# Nanobody design against archaeal ribosomal protein eL33

The target is the archaeal large ribosomal subunit protein eL33: MNKLELIGKKGIIANYRRGRHTVHPKHCILVFSGITTRKDANKLIGRTVVWYSSSGKELKGKISRAHGNSGAVRAHFKKKGVPGQALGQKITIIK

The starting nanobody, numbered sequentially along its chain, is: QVQLQESGGGLVQAGGSLRLSCAASGNLSNVLLTGWYRQAPGKERELVAGIFPKGPIDYADSVKGRFTISRDNAKNTVYLQMNSLKPEDTAVYYCAVLIILNIIGGELKVYWGQGTQVTVSS

This is the structural model for those sequences.
């Protein structure tokens, strides 16, 4: 997949990344439709994603690496990270 | 463990319709994504349609407007309504689910069905 084919791709914010006793709200696990292998997940590295709050505020993140072998990816979000209400909600690749 | 059973495939003339079903059983408490994929001979498996638990739906460009994915949570079944079928839709269609195995570690697994053949004749 090239960059233009990925723009608009839909996914969800599956979970925060966790330490043993901590939650890292800037570091999330994302899953995208159609991305089910690590090979395909690696193609997403470096892409920018966005989540929109109910008030329309933007929160952007960047995909940093594959997570596991089933197509999930890790992403790093700006500001205070992803609020709890965003878990399970839509995320979209924008560039 | 999750088991998936596809049904509804068959032979149909171009312009016709089919409805595929994917019945899921086993431990379904942590499903993140259910989708339909297809693989034509000599080609890679490709996404047709995916549905997330809270409603976002994604379609391949080649099927938009013709195919509709839907879900019946009471029956743990996902459907693919395929209208205006074309010969290029000929493929084995697979249902897949993505599940969190370990919420703390974030471990995920994809389960695949056996596939159901769809053949669209000219």
């Amino acid at each position: 997949m090239n960059k233009l084919e990925l723009i608009g791709k839909k996914g969800i914010i599956a979970n925060y990344r966790r330490g043993r006793h901590t939650v890292h709200p800037k570091h999330c696990i994302l899953v995208f439709s159609g991305i089910t292998t690590r090979k395909d997940a690696n193609k997403l590295i470096g892409r920018t994603v966005v989540w929109y709050s109910s008030s329309g505020k933007e929160l952007k993140g960047k995909i940093s690496r594959a997570h596991g072998n089933s197509g999930a990816v890790r992403a790093h979000f700006k500001k205070k990270g992803v609020p709890g209400q965003a878990l399970g909600q839509k995320i979209t690749i924008i560039k | 463990q999750v088991q998936l059973q596809e049904s509804g495939g068959g032979l149909v003339q171009a312009g016709g319709s089919l409805r595929l079903s994917c019945a899921a059983s086993g431990n379904l408490s942590n499903v993140l994504l259910t989708g339909w994929y297809r693989q034509a001979p000599g080609k890679e498996r490709e996404l047709v349609a995916g549905i997330f638990p809270k409603g976002p739906i994604d379609y391949a460009d080649s099927v938009k407007g013709r195919f509709t994915i839907s879900r019946d949570n009471a029956k743990n079944t996902v459907y693919l309504q395929m209208n205006s079928l074309k010969p290029e839709d000929t493929a084995v269609y697979y249902c897949a689910v993505l599940i969190i195995l370990n919420i703390i570690g974030g471990e995920l697994k994809v389960y695949w069905g056996q596939g159901t053949q769809v053949t669209v004749s000219s």

Every structure and binding outcome here is a computed prediction, and nothing has been measured.

## CDR2 and CDR3

Does F52K+P56Q weaken or strengthen the binder's grip on the target?

Result: It is predicted to weaken it greatly. In CDR2, F52 lies across target K10, G11, I12 and S33, and P56 rests against target K90. The variant has no reliable pose. Replacing a ring with a positive charge near target lysines is a plausible cause, though either swap could contribute.

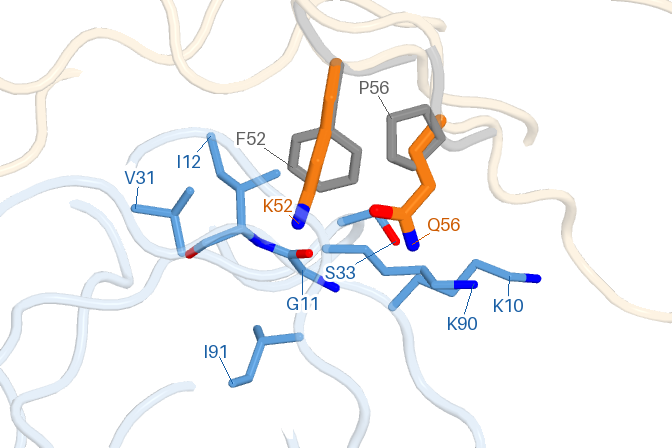
F52K+P56Q laid onto the earlier pose near target K10, I12 and K90, with old side chains gray, new ones orange and target residues blue. Throughout, dashed lines are the polar contacts of just the one model drawn; the discussion ignores those that don't recur across predictions.

Could K54T+G105Q+K109S give the binder a tighter hold?

Result: No, a looser hold is predicted. K54 in CDR2 only grazes target L87 and G88, while G105 and K109 in CDR3 graze target H67 and S70. Such light contacts do not explain why the pose becomes uncertain.

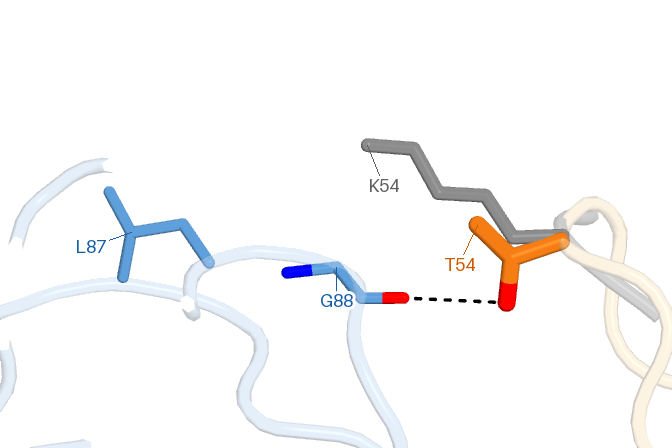
K54T beside target L87 and G88.

What happens to binding in the G106Q variant?

Result: It likely goes up sharply. The CDR3 glycine offers only a backbone hydrogen bond to target H67. Glutamine keeps it, packs against target I29 and hydrogen-bonds to the backbone of target Y16, which may help in this setting. G106Q is carried forward.

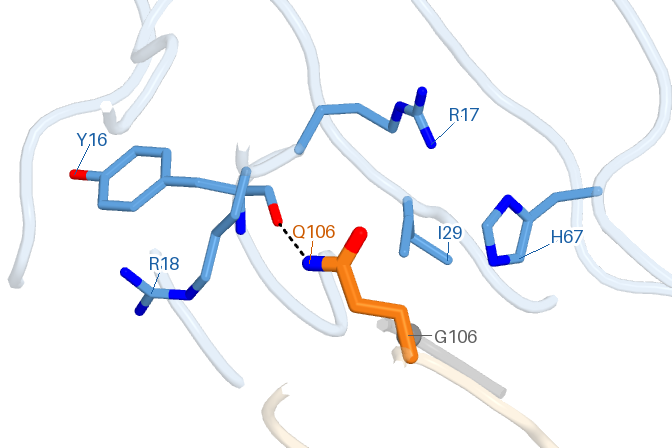
G106Q among target Y16, R18, I29 and H67.

Relative to the best design so far, would P53I be expected to raise or lower binding?

Result: Neither; it likely leaves binding about the same. This CDR2 position goes from no steady contact to brushing target I12. Binder K54 gains contacts with target L87 and G88, but CDR3 loses packing on target A72 and T36, perhaps cancelling the benefit. P53 stays.

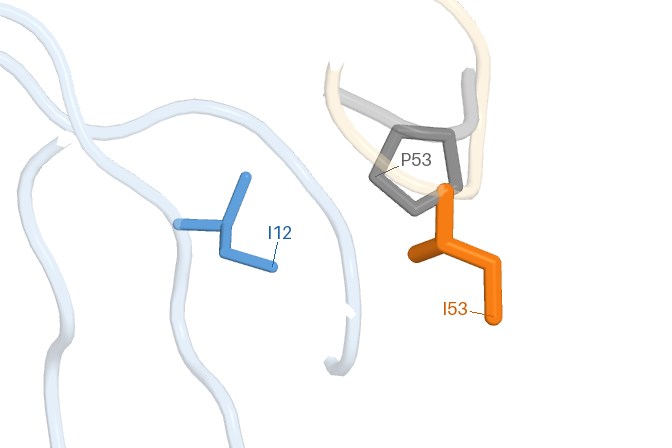
P53I next to target I12.

How would you characterise the impact of I57T+G105S+L108V on the bound state?

Result: The modelled bound state is stabilised. T57 in CDR2 keeps the backbone hydrogen bond to target K10, and S105 makes no steady contact. V108 in CDR3, like the leucine, bonds through its backbone to target S70 and packs on target A72.

Elsewhere, binder L32, P53 and K54 gain packing on target A14, I12 and G88, while some contacts go, including the salt bridge from binder D58 to target K9. The gain may reflect a shift in fit and belongs to no single swap. All three are kept.

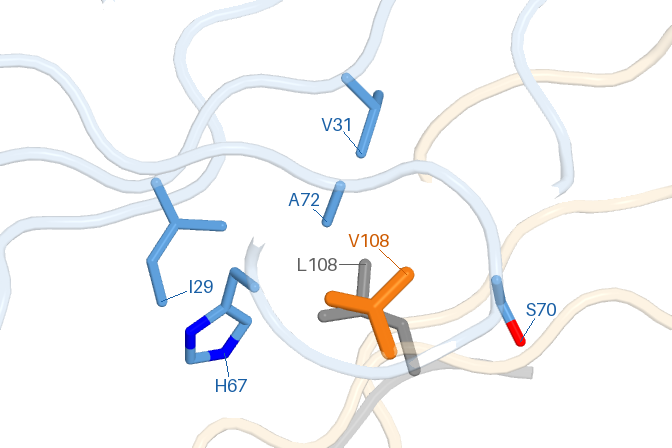
L108V near target V31, S70 and A72.

## CDR3 along the target's loops

Following Q106G, how does the binder compare with the best design so far?

Result: It is predicted to bind comparably. Glycine gives up packing on target I29 and hydrogen bonds to the backbone of target Y16 and R18, but keeps the bond to target H67. Binder I103 gains a backbone bond to target N15, and V108 packs on target V31, possibly compensating. Glutamine stays, though its value evidently depends on the surrounding sequence.

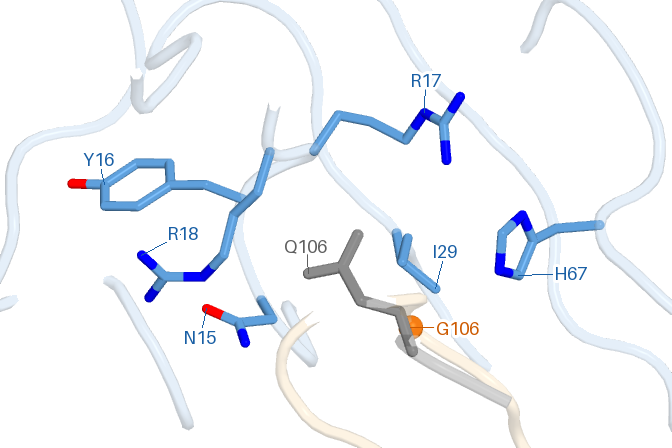
Q106G among target N15, Y16, R18, I29 and H67.

Does K109R weaken or strengthen the grip?

Result: Neither, the predicted grip is essentially unchanged. Both long, positive side chains merely skim target S70, so there seems little to gain. K109 remains.

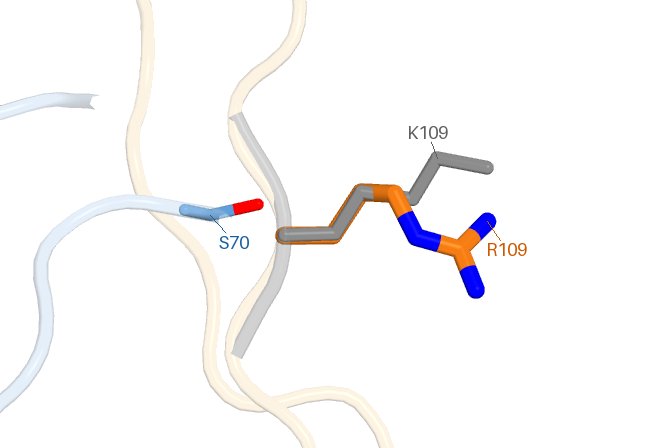
K109R beside target S70.

## The loops around target K10, V31 and S33

Could D58Q give the binder a tighter hold?

Result: No, a much looser hold is predicted. D58 in CDR2 packs against target K10 and S33 and hydrogen-bonds to that serine. With glutamine, the binder finds no dependable pose. Aspartate's short reach, its negative charge near the target's lysines, or both, probably matter.

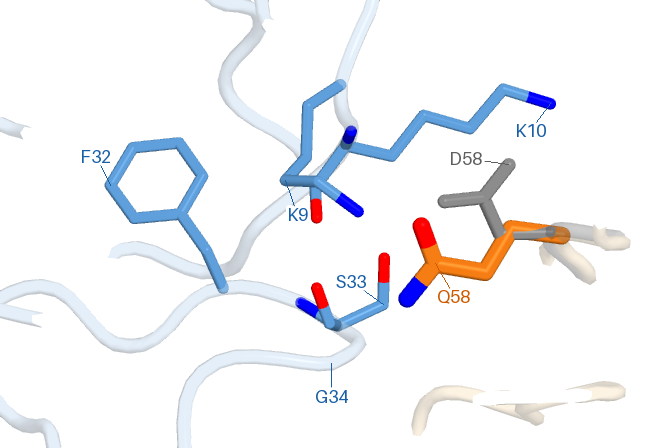
D58Q laid onto the earlier pose near target K9, K10 and S33.

What happens to binding in the L32G+T57R variant?

Result: It likely drops steeply. L32 in CDR1 covers target A14 and V31, whereas glycine only brushes target I12. R57 loses the backbone bond to target K10, and binder D58 stops packing there. Lost hydrophobic cover and an arginine beside a lysine could each hurt.

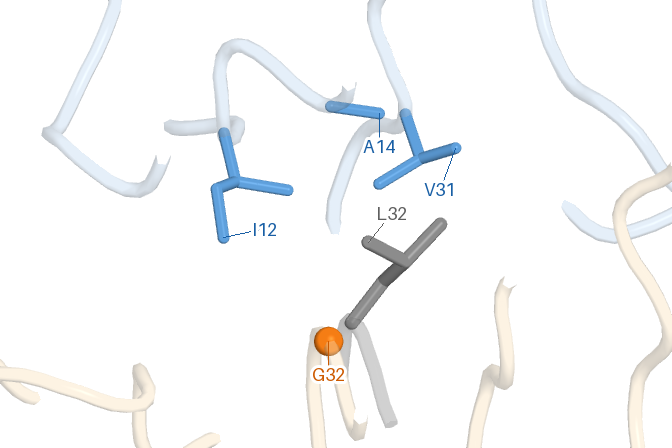
L32G near target I12, A14 and V31.

Would L33I+V108E be expected to raise or lower binding?

Result: Lower it greatly, most likely. L33 in CDR1 rests on target S33, and V108 on target A72, but the variant cannot be placed with confidence. Glutamate may be ill suited to a spot where leucine and valine both pack, although the swaps are not separated.

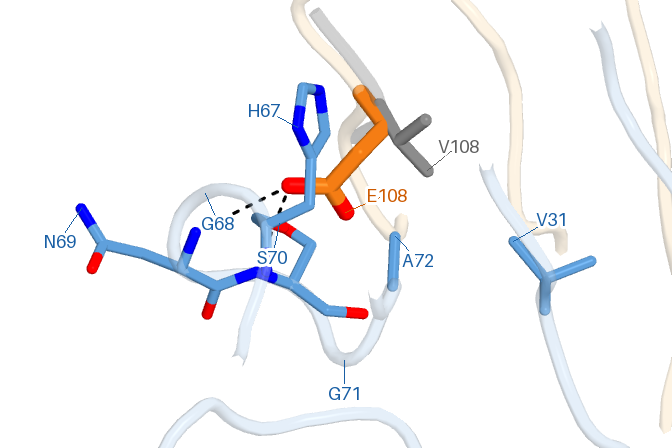
V108E near target V31, S70 and A72.

## The CDR3 tip and the CDR1 contacts

What is the impact of Q106Y on the bound state?

Result: The modelled bound state is strongly destabilised. Tyrosine keeps the backbone bond to target H67 but packs on target N15, giving up target I29, Y16 and R18. Glycine does without those contacts too, so the ring's bulk is the likelier problem. The return of binder D58's salt bridge to target K9 does not rescue it.

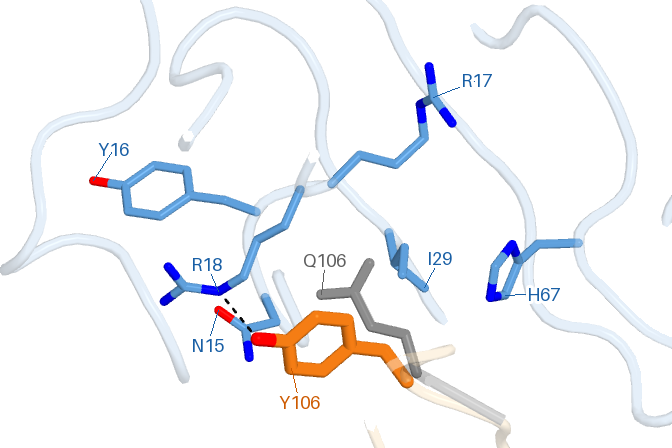
Q106Y among target N15, Y16, R18, I29 and H67.

Following L32Y+Q106W, how does the binder compare with the best design so far?

Result: It is predicted to bind far worse. No trustworthy pose remains to replace L32's contacts with target A14 and V31 or Q106's hydrogen bonds. Tryptophan may crowd the site as tyrosine seems to, but the CDR1 swap could share the blame.

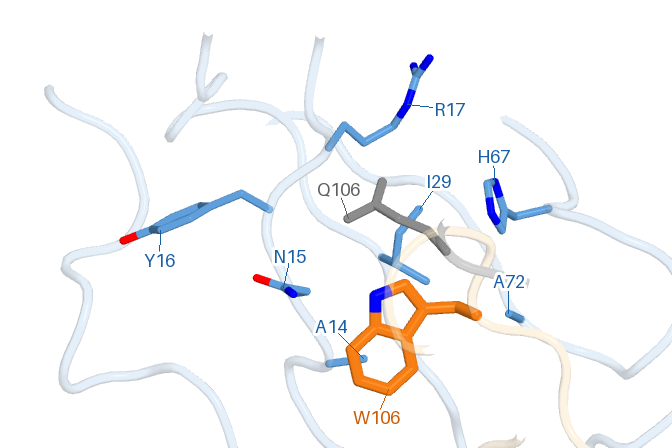
Q106W near target N15, Y16, I29 and H67.

Does L32S+D58S+I103D weaken or strengthen the grip?

Result: It is predicted to weaken it severely, leaving the pose unresolved. The serines remove a hydrophobic side chain from target A14 and V31 and a carboxylate from target S33. I103 in CDR3 only grazes target N15 and R18, so the serines look more suspect.

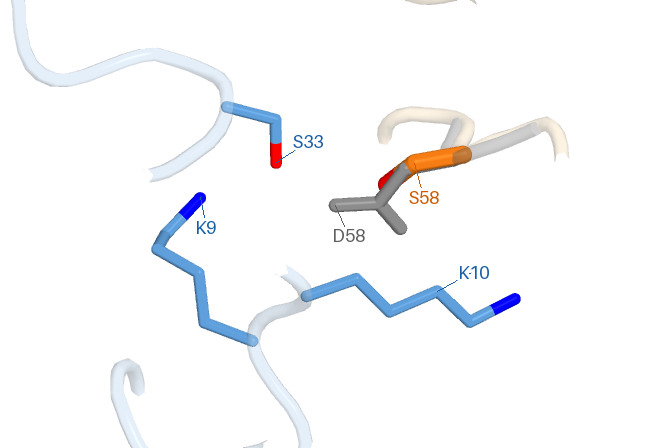
D58S laid onto the earlier pose near target K9, K10 and S33.

## The target strand from K9 to I12 and its neighbours

Could L33I+F52V give the binder a tighter hold?

Result: No, a far looser hold is predicted. I33 extends its packing from target S33 to target I12, V31 and F32. However, V52 loses phenylalanine's contacts with target K10, G11 and I12, and binder P53, T57 and D58 also lose contacts with that strand. The ring appears to help seat all of CDR2.

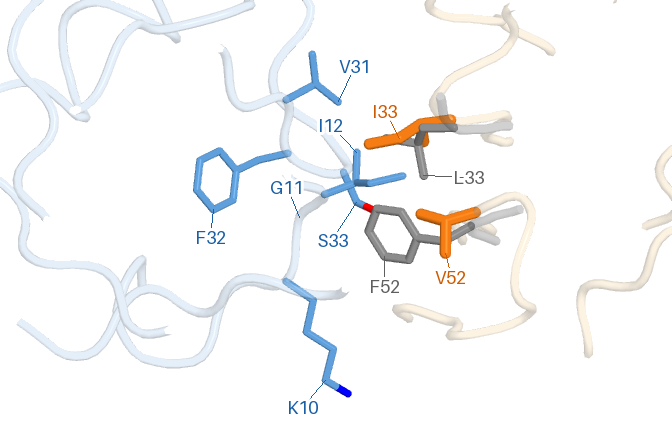
L33I+F52V near target K10, G11, I12, V31 and S33.

What happens to binding in the D58W variant?

Result: It likely falls a long way, and no convincing pose emerges. Tryptophan puts a large neutral ring where aspartate fits against target K10 and S33. As with glutamine, extra size or lost charge could be responsible.

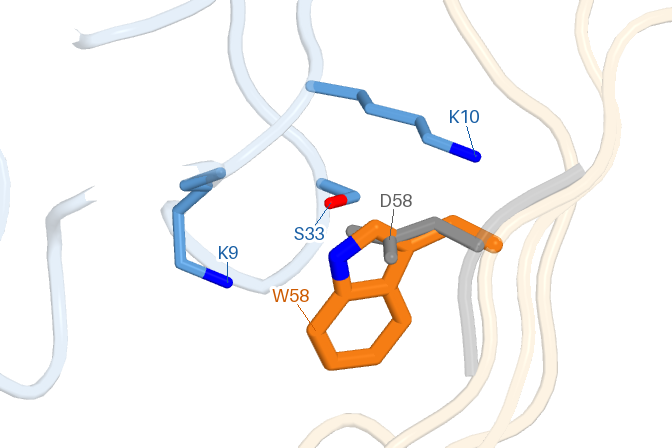
D58W laid onto the earlier pose near target K9, K10 and S33.

Would L32F+D58K+I103V be expected to raise or lower binding?

Result: Lower it sharply, most likely, with the pose left uncertain. D58K reverses the charge near target K9 and K10, which suggests repulsion. The effects of a ring over target A14 and V31, and of trimming the lightly engaged I103, cannot be separated from it.

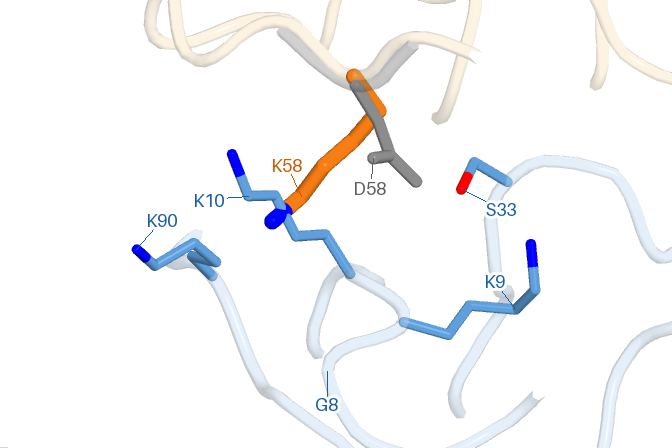
D58K laid onto the earlier pose near target K9, K10, S33 and K90.

How would you characterise the impact of L33F+P56D on the bound state?

Result: The modelled bound state is stabilised. F33 packs on target S33, as leucine does, and binder F52 regains contact with that serine. D56 just reaches target K90, which the proline no longer touches steadily. A broader side chain or charge attraction may help, though neither is isolated and some contacts go, including binder Y37's hydrogen bond to target G34. Both swaps are carried forward.

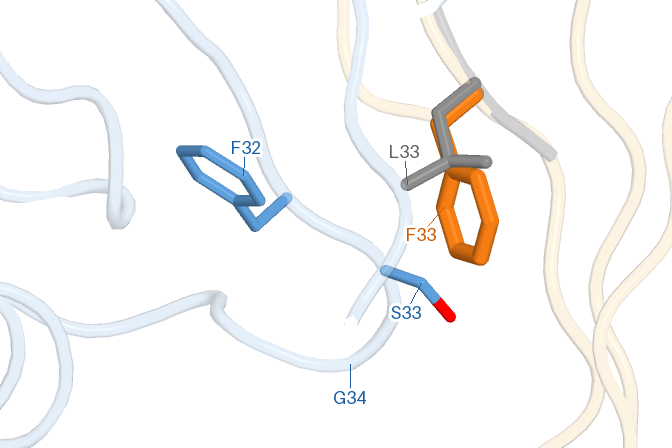
L33F beside target F32, S33 and G34.

Following F52L+T57V, how does the binder compare with the best design so far?

Result: It is predicted to bind much worse. Leucine still covers target K10 and G11 but no longer reaches target I12 or S33. V57 loses the backbone bond to target K10. Isoleucine and threonine both make that bond, so the smaller residue at 52 may be letting the loop slip.

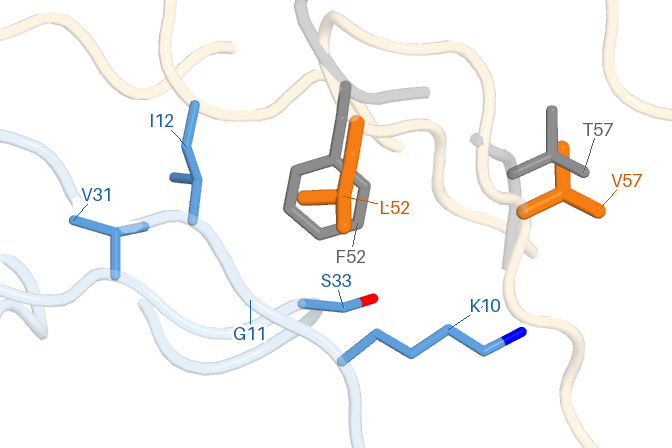
F52L+T57V near target K10, G11, I12 and S33.

Does L32R+F52V+S105N weaken or strengthen the grip?

Result: It is predicted to weaken it greatly, with no reliable pose. Arginine brings charge to hydrophobic target A14 and V31, and valine removes the ring spanning target K10 to I12. Either seems a likelier cause than the swap at S105, which has no steady contact.

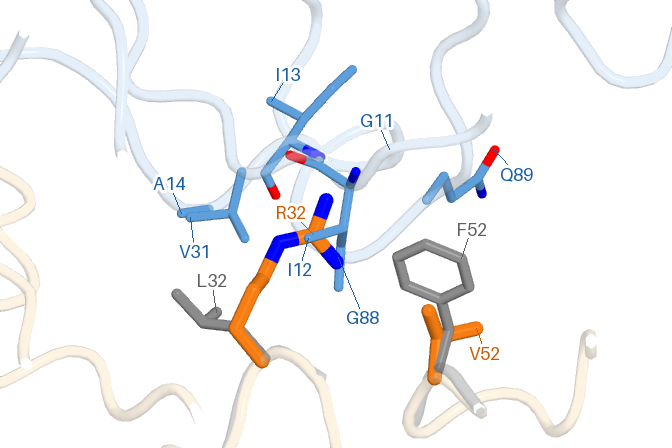
F52V+L32R laid onto the earlier pose near target G11, I12, A14 and V31.

## What this target wants from a binder

The best design overall carries L33F+P56D+I57T+G105S+G106Q+L108V and is predicted to bind far better than the start, with a confident interface.

Its sequence is: QVQLQESGGGLVQAGGSLRLSCAASGNLSNVLFTGWYRQAPGKERELVAGIFPKGDTDYADSVKGRFTISRDNAKNTVYLQMNSLKPEDTAVYYCAVLIILNIISQEVKVYWGQGTQVTVSS

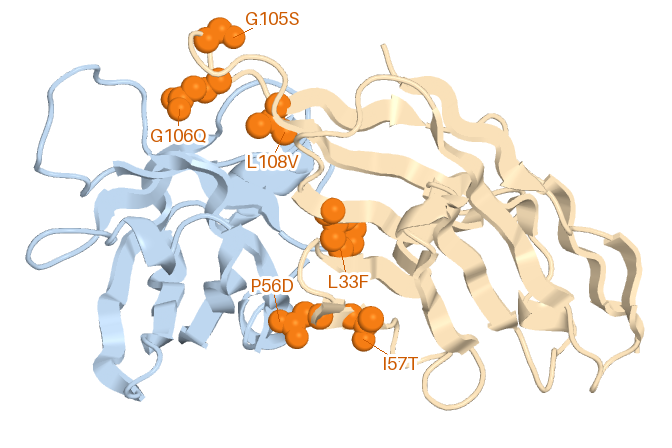
The whole final complex, with the target pale blue, the binder pale orange and side chains that differ from the start as orange spheres.

The predictions favor a binder with phenylalanine at 52 across target K10 to I12, a backbone bond from 57 to target K10, and aspartate at 58 bonding to target S33. They also favor leucine at 32 over target A14 and V31, and the pairing of F33 with D56. The evidence for 32 and 52 comes only from combined swaps.

In CDR3, they favor glutamine at 106 reaching the backbone of target Y16 and R18, although glycine does about as well in one setting, and an aliphatic residue at 108 against target A72. Binder Y37, L47, L98, V110 and W112 pack around target V31, S33, G34, T36 and S70, but are never varied.

The predictions disfavor rings at 106, larger neutral residues at 58, and combinations that shrink 52, replace L32, put a charge at 108 or add positive charge to CDR2 near the target's lysines.